# Editing a minibinder against a MarR-family regulator

The surface covered by the binder is a largely helical face of a MarR-family transcriptional regulator from Microbacterium sp. cf046. It combines nonpolar patches with charged side chains and exposed loop backbone. All structures and binding effects described here were inferred by computation, not observed.

Target sequence: MATSGSEWLDGIAYRIWLTSQSVGARFVEVVEHPDVTVTQLGLAVHLDELGAMSASDLSRILKITPQGVSKALRQLEVLGWVSRSPHPDHGRIILFEITDAGRAIALQGRHDAARANREIETLLQAFDLSTLQAALSAVRRGLDQKGKDAGLNE

Starting binder, 63 residues: MRDLSPEAREILSDHADFSDRFERAIDRIERRGLASPEQIEAMREQLQQNNEQFAPFSLQFLR

In silico complex, binder last:
Amino acid sequence: MATSGSEWLDGIAYRIWLTSQSVGARFVEVVEHPDVTVTQLGLAVHLDELGAMSASDLSRILKITPQGVSKALRQLEVLGWVSRSPHPDHGRIILFEITDAGRAIALQGRHDAARANREIETLLQAFDLSTLQAALSAVRRGLDQKGKDAGLNE
Amino acid sequence: MRDLSPEAREILSDHADFSDRFERAIDRIERRGLASPEQIEAMREQLQQNNEQFAPFSLQFLR
Repeated sequence: MATSGSEWLDGIAYRIWLTSQSVGARFVEVVEHPDVTVTQLGLAVHLDELGAMSASDLSRILKITPQGVSKALRQLEVLGWVSRSPHPDHGRIILFEITDAGRAIALQGRHDAARANREIETLLQAFDLSTLQAALSAVRRGLDQKGKDAGLNE
Repeated sequence: MRDLSPEAREILSDHADFSDRFERAIDRIERRGLASPEQIEAMREQLQQNNEQFAPFSLQFLR
């Protein structure tokens, strides 16, 4: 890196950004499964936690495109990890529900994610974790508020 | 769909707000001609991939 960029490279914003990339990569590494994509796992976890949902609801909640959700749901259905049924009150809407086999996959995903989180906490064991969490929350909430204020000024 | 716990609601709402804000930023860059069509598509793909990568983890700490 150029010396003129050393202030930015040592800056807290760049360090937070790099750290988030490393955390994301680690979480993907720990949940990777030869038969399940990350997107499929995400849908399974949400169907397990939230109950039966339509593809439209999943797309809205997860901010994943309808095409990505529909593709992953078809693949999960072929694997026997989700099933479909008519909505009890709106018969034109199809709900997807996790099966027992799919619940086992979702449970494994939760265990893998929890393990990765504990790895991170161990890496931080020399620091006051509650203070670090509060600092990161202050940055996130403050920046989200500034983003909302900028949108209002359009 | 089951009723969401307050914690789950907050997590999902926070992520949705962030994703929407970032998408609007991409739209502004596009309208202002600050990036090529290929760069805009790459940014939209990156946001979509980010949303997909975090989906399995967003609710894992509710218990």

Each step edited the best design so far and was compared with it.

## Step 1: Leu12 to Trp, Gln48 to Lys

With Trp12 and Lys48 in place, predicted binding fell sharply. Leu12, in the binder's first helix, had rested on target Ile61. Gln48, in the second, had touched target Ile64 and hydrogen-bonded to the backbone of target Thr65. The variant could not be placed reliably, so neither edit could be singled out.

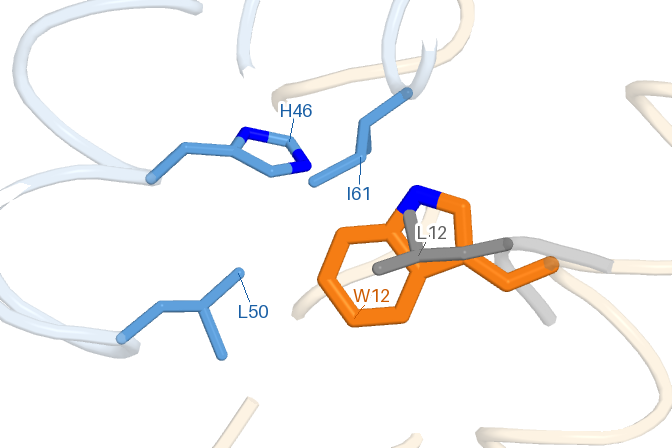
Leu12 to Trp near target His46, Leu50 and Ile61, with the old side chain gray, the new one orange and target residues blue. Only one of the repeated predictions is pictured each time, with dashes for its possible hydrogen bonds; only those that persist from model to model count as bonds in the text.

## Step 2: Pro56 to Leu, Phe57 to Met

Following these second-helix edits, the target was predicted to be bound about as well as before. Leu56 kept proline's contacts with target Val38 and Leu41 and exchanged Gly42 for Val31. Met57 held target Phe27 but lost Val31 and Ala113. Nonpolar gains and losses may have balanced, and the edits were not kept.

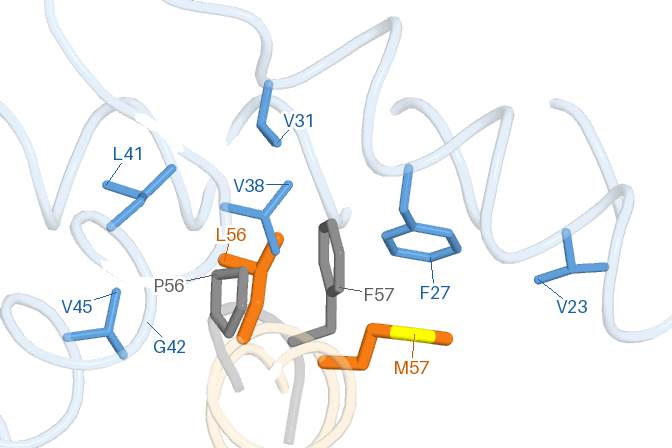
Pro56 to Leu and Phe57 to Met near target Phe27, Val31, Val38 and Leu41.

## Step 3: Phe57 to Arg, Phe61 to Ile

The modelled grip of this variant loosened greatly, and its position became uncertain. Phe57 had lain against target Phe27, Val31 and Ala113, and Phe61, in the binder's tail, against target Asn117. A charge in that nonpolar patch was a plausible cause, though not an isolated one.

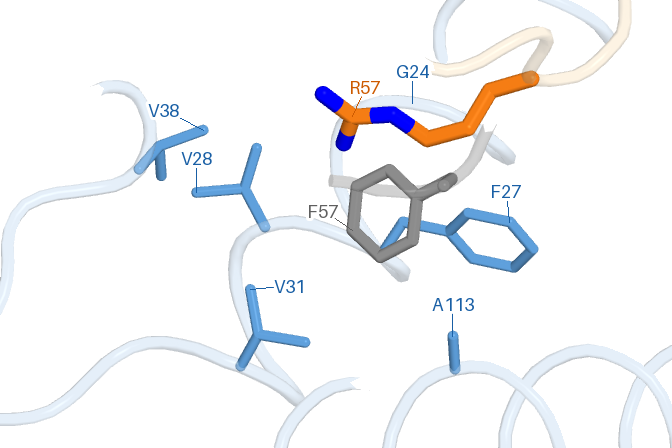
Phe57 to Arg, overlaid on the earlier design's pose, near target Phe27, Val31 and Ala113.

## Step 4: Pro56 to Leu, Leu59 to Ala

With Leu56 and Ala59 in place, predicted binding rose, and both were carried forward. Leu56 touched target Val38 and Gly109. Ala59 met target Val45, whereas leucine had lain against His46, Glu49 and Leu50. Binder Leu62 and the backbone of binder Ala55 both gained contact with target His46. The smaller residue may have let the helix settle differently, but it was never tested alone.

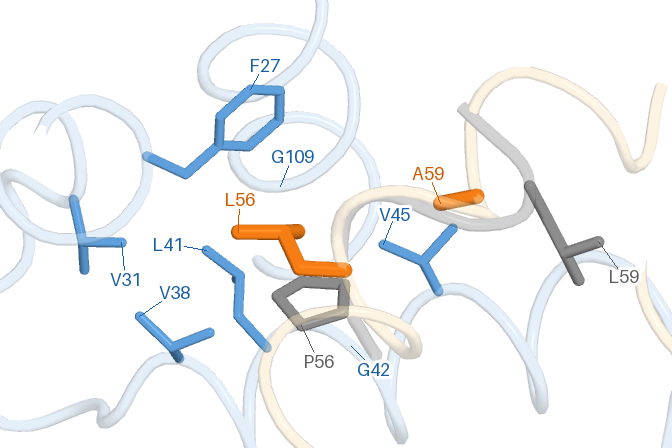
Pro56 to Leu and Leu59 to Ala near target Val38, Val45 and Gly109.

## Step 5: Leu4 to Ser, Gln48 to Phe

Following these edits, the target was expected to be bound far worse, and no dependable complex emerged. Serine offers little to replace Leu4's nonpolar contact with target Leu50, and a phenylalanine side chain cannot hydrogen-bond to the backbone of target Thr65. Either loss could have mattered.

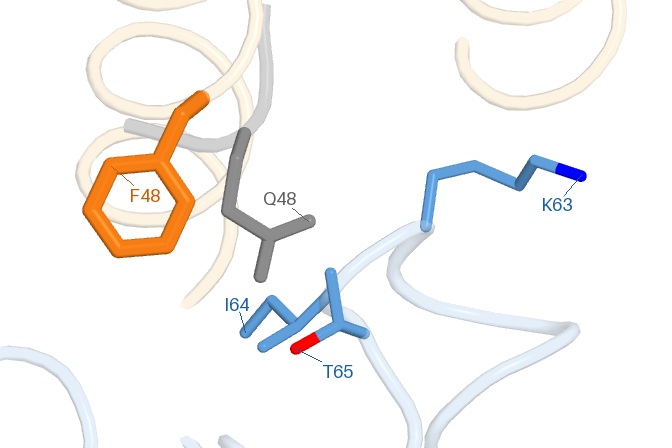
Gln48 to Phe near target Lys63, Ile64 and Thr65.

## Step 6: Asp20 to Phe, Ala59 to Val

This variant's predicted grip loosened greatly, leaving its placement unresolved. The first edit removed the first-helix acid that paired with target Lys63. The second put a branched side chain where alanine had met target Val45, possibly crowding it.

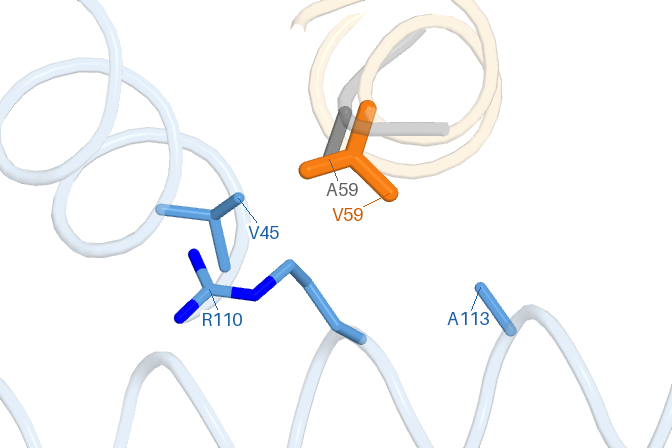
Ala59 to Val near target Val45, Arg110 and Ala113.

## Step 7: Glu52 to Asp, Ala55 to Phe

With Asp52 and Phe55 in place, computed binding fell steeply, with no trustworthy arrangement to inspect. Glu52 had hydrogen-bonded to target Thr39, which the shorter aspartate might not reach. Ala55 had faced target Gly42 and Leu62, where a rigid ring might not fit.

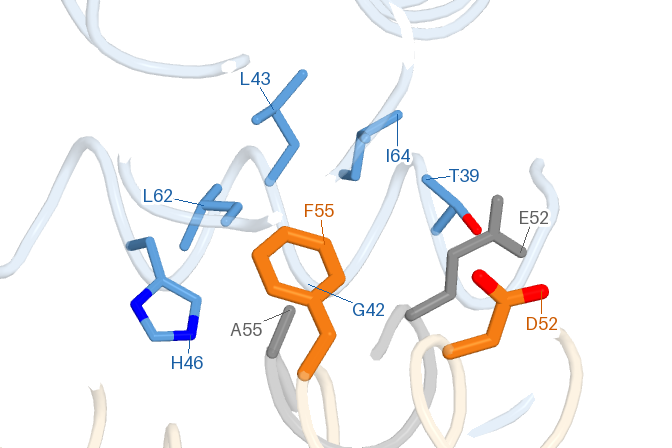
Glu52 to Asp and Ala55 to Phe near target Thr39, Gly42, His46 and Leu62.

## Step 8: Gln48 to Leu, Asn51 to Ala

Following these edits, the target was predicted to be bound less well. Both new side chains touched target Ile64, but the hydrogen bonds to the backbone of target Thr65 and Lys63 disappeared. Nonpolar contact apparently could not replace the two amides, even with a new hydrogen bond from binder His15.

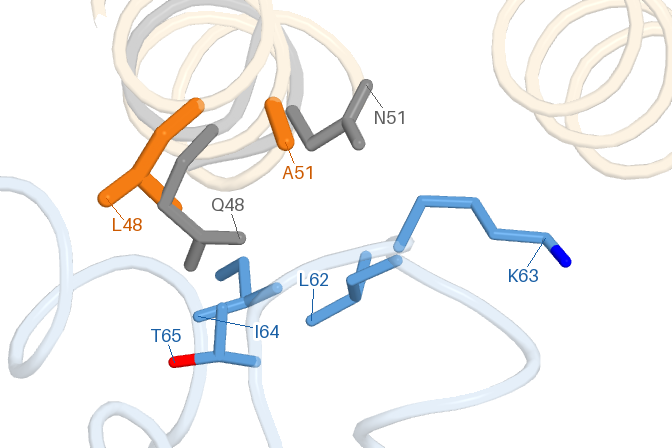
Gln48 to Leu and Asn51 to Ala near target Lys63, Ile64 and Thr65.

## Step 9: Phe54 to Lys, Leu62 to Ile

The expected grip of this variant loosened greatly, and its location was uncertain. Binder Phe54 had touched target Leu62, while the binder's own Leu62 had lain on target His46 and Glu49. The new charge or the altered branching may have disturbed that fit.

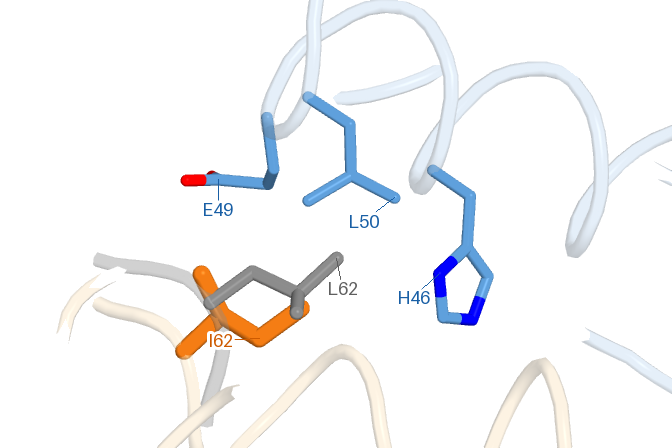
Binder Leu62 to Ile near target His46, Glu49 and Leu50.

## Step 10: Ala55 to Leu, Phe57 to Met

With Leu55 and Met57 in place, predicted binding rose, and both were kept. Leu55 retained alanine's contacts and extended to target Leu43, Ile64 and the side of His46. Met57 touched target Phe27, as phenylalanine had. Leucine probably filled spare room, with more flexibility than the ring tried in step 7, although the credit belonged to the pair.

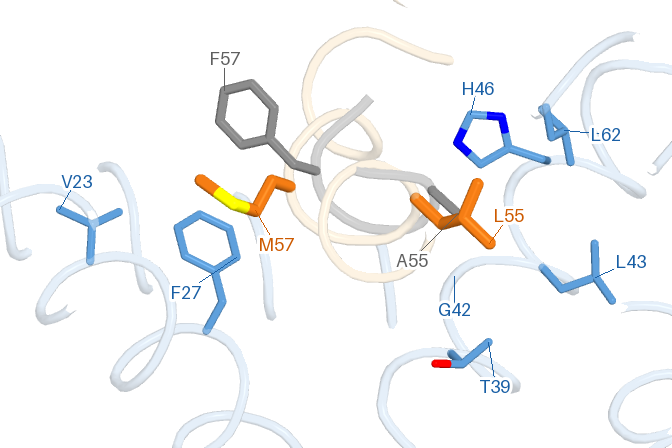
Ala55 to Leu and Phe57 to Met near target Phe27, Gly42, Leu43 and His46.

## Step 11: Ala8 to Asp, Leu62 to Phe

Following these edits, the target was modelled as less well bound. Ala8 had only grazed target Glu49, and aspartate brought a probably repulsive charge close to it. Binder Phe62 still touched target His46 and Glu49 but lost the backbone hydrogen bond to target Arg110.

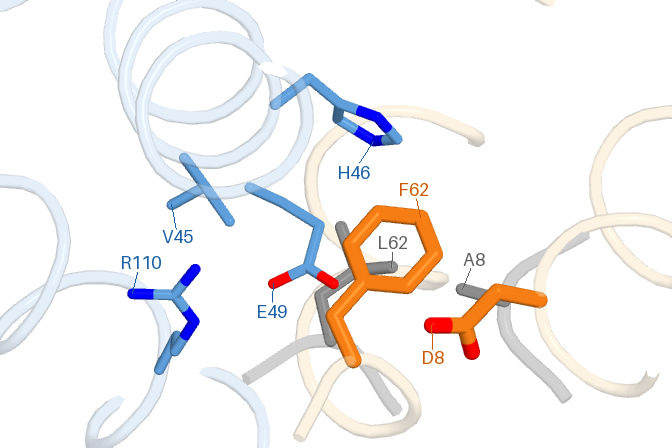
Binder Ala8 to Asp and Leu62 to Phe near target His46, Glu49 and Arg110.

## Step 12: Asn51 to Tyr, Leu62 to Thr

This variant's computed grip loosened greatly, and no credible binding mode was found. Tyrosine replaced the compact amide bonded to the backbone of target Lys63, while threonine offered less surface to target His46 and Glu49. Either might explain the drop.

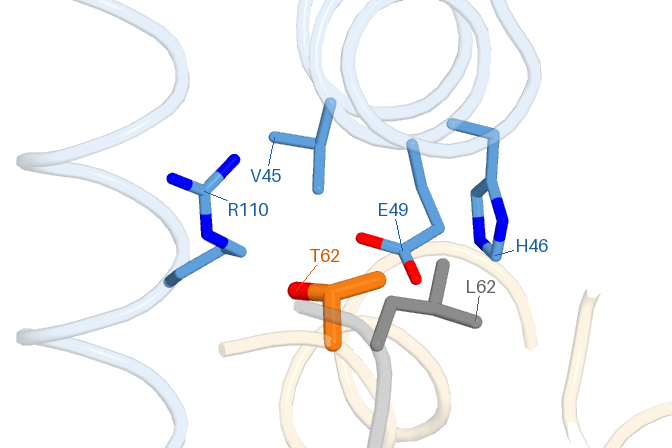
Binder Leu62 to Thr near target Val45, His46, Glu49 and Arg110.

## Step 13: Arg2 to Asn, Leu56 to Phe

With Asn2 and Phe56 in place, predicted binding fell sharply. Phe56 kept leucine's contacts and added target Val31 and Ala113. Asn2, in the opening loop, gained a hydrogen bond to the backbone of target Glu49 but lost the backbone pairing with target Leu50. These contacts did not readily explain so large a drop.

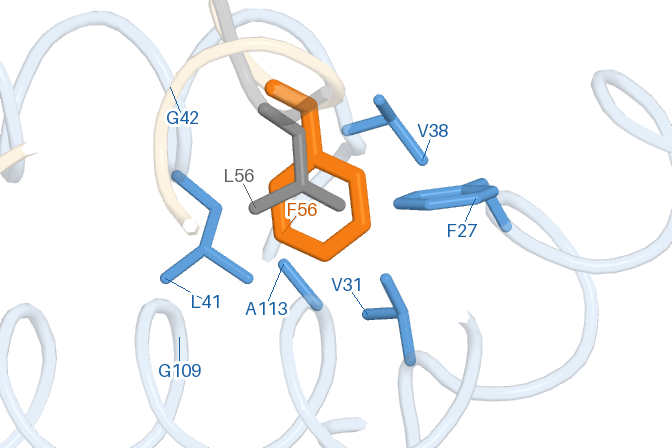
Leu56 to Phe near target Phe27, Val31, Val38, Leu41 and Ala113.

## Step 14: Arg2 to Gln, Ala16 to Leu

Following these edits, the target was expected to be bound far worse, and the complex was poorly defined. Arg2 had hydrogen-bonded to the backbone of target Asp48 and Leu50, and Ala16 had touched target Lys63. Losing a positive charge near acidic residues, or crowding the lysine, could have been responsible.

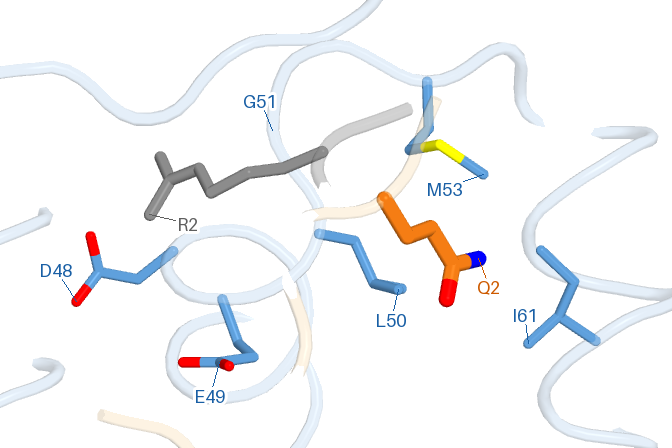
Arg2 to Gln, overlaid on the earlier design's pose, near target Asp48, Glu49 and Leu50.

## Step 15: Leu56 to Phe, Arg63 to Leu

The predicted grip of this variant loosened. Phe56 reached target Val31, Asp112 and Ala113 but left Gly42, while the binder's last residue made only glancing contact before and after. Together with step 13, this suggested that the ring fitted less well than leucine despite touching more of the target.

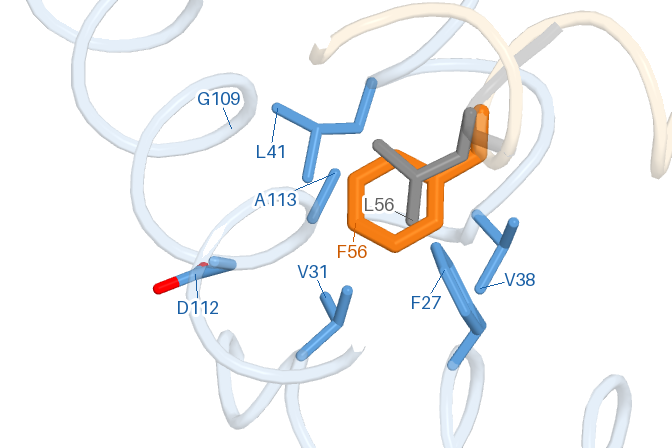
Leu56 to Phe near target Phe27, Val31, Asp112 and Ala113.

## Step 16: Glu7 to Arg, Phe18 to Leu

With Arg7 and Leu18 in place, computed binding rose, and both were retained. Position 7 made no lasting target contact, and position 18 only brushed target Asp144, before and after. Nearby, binder Leu12 regained target Ile61, Asp14 regained its salt bridge to target Arg140, and His15 hydrogen-bonded to the backbone of target Leu62. The benefit may have been indirect, through a shift of the first helix.

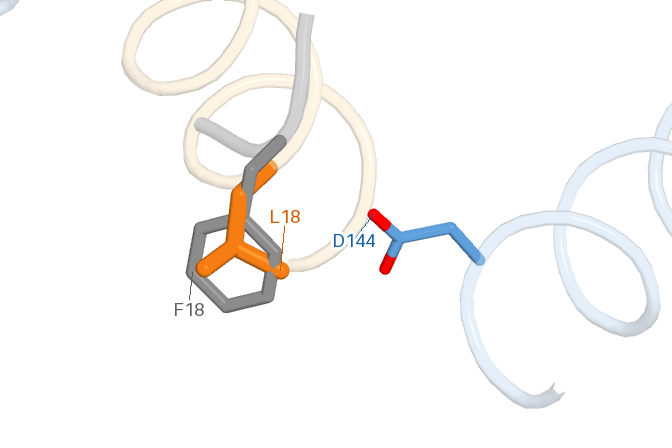
Phe18 to Leu near target Asp144.

## Step 17: Phe22 to Arg, Gln60 to Glu

Following these edits, the target was predicted to be bound better, and both were kept. Position 22 stayed clear of the target. Glu60, in the tail, preserved glutamine's hydrogen bond to target Asn117 and added a salt bridge to target Arg118. That charge pairing was the likeliest explanation, though it was not tested separately.

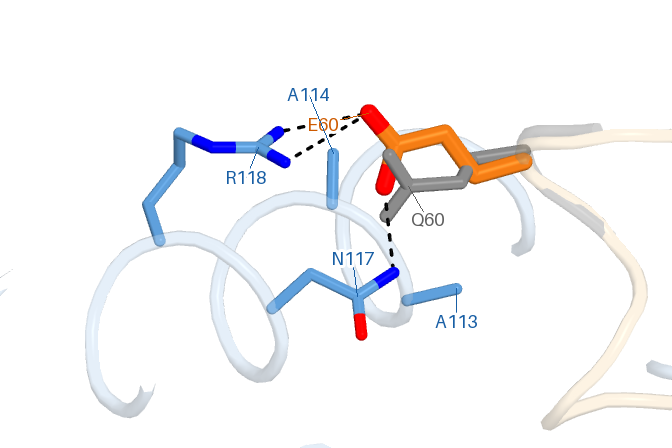
Gln60 to Glu near target Ala114, Asn117 and Arg118.

## The resulting design

The best design overall combined the edits of steps 4, 10, 16 and 17. It was predicted to bind far better than the starting binder, with a confidently modelled interface.

Final sequence: MRDLSPRAREILSDHADLSDRRERAIDRIERRGLASPEQIEAMREQLQQNNEQFLLMSAEFLR

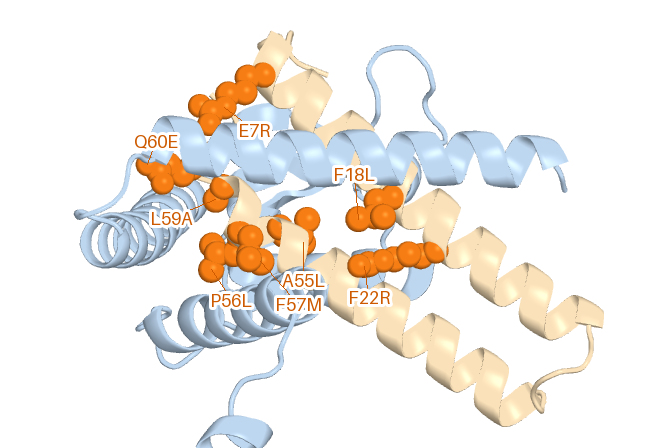
The final complex, with the target pale blue, the binder pale orange and side chains that differ from the start as orange spheres.

## What this target wants

Edits always came in pairs, so preferences at single positions remain inferences. The predictions favored flexible nonpolar side chains on the binder's second helix: Leu55 against target Gly42, Leu43 and His46, Leu56 against target Phe27, Val38 and Leu41, and Met57 beside target Phe27. They also favored a small Ala59 at target Val45 and leucine at binder position 62.

Around this core, the favored designs kept the amides Gln48 and Asn51 for the target's loop backbone, Glu52 for target Thr39, and Arg2 and Leu4 near target Leu50. Binder Asp14, Asp20, Arg21 and Glu60 complemented target Arg140, Lys63, Asp144 and Arg118, respectively.

The predictions argued against aromatic rings at binder positions 55 and 56, positive charges at 54 and 57, an acid at 8, and replacing the amides at 48 and 51 or the leucine at 62.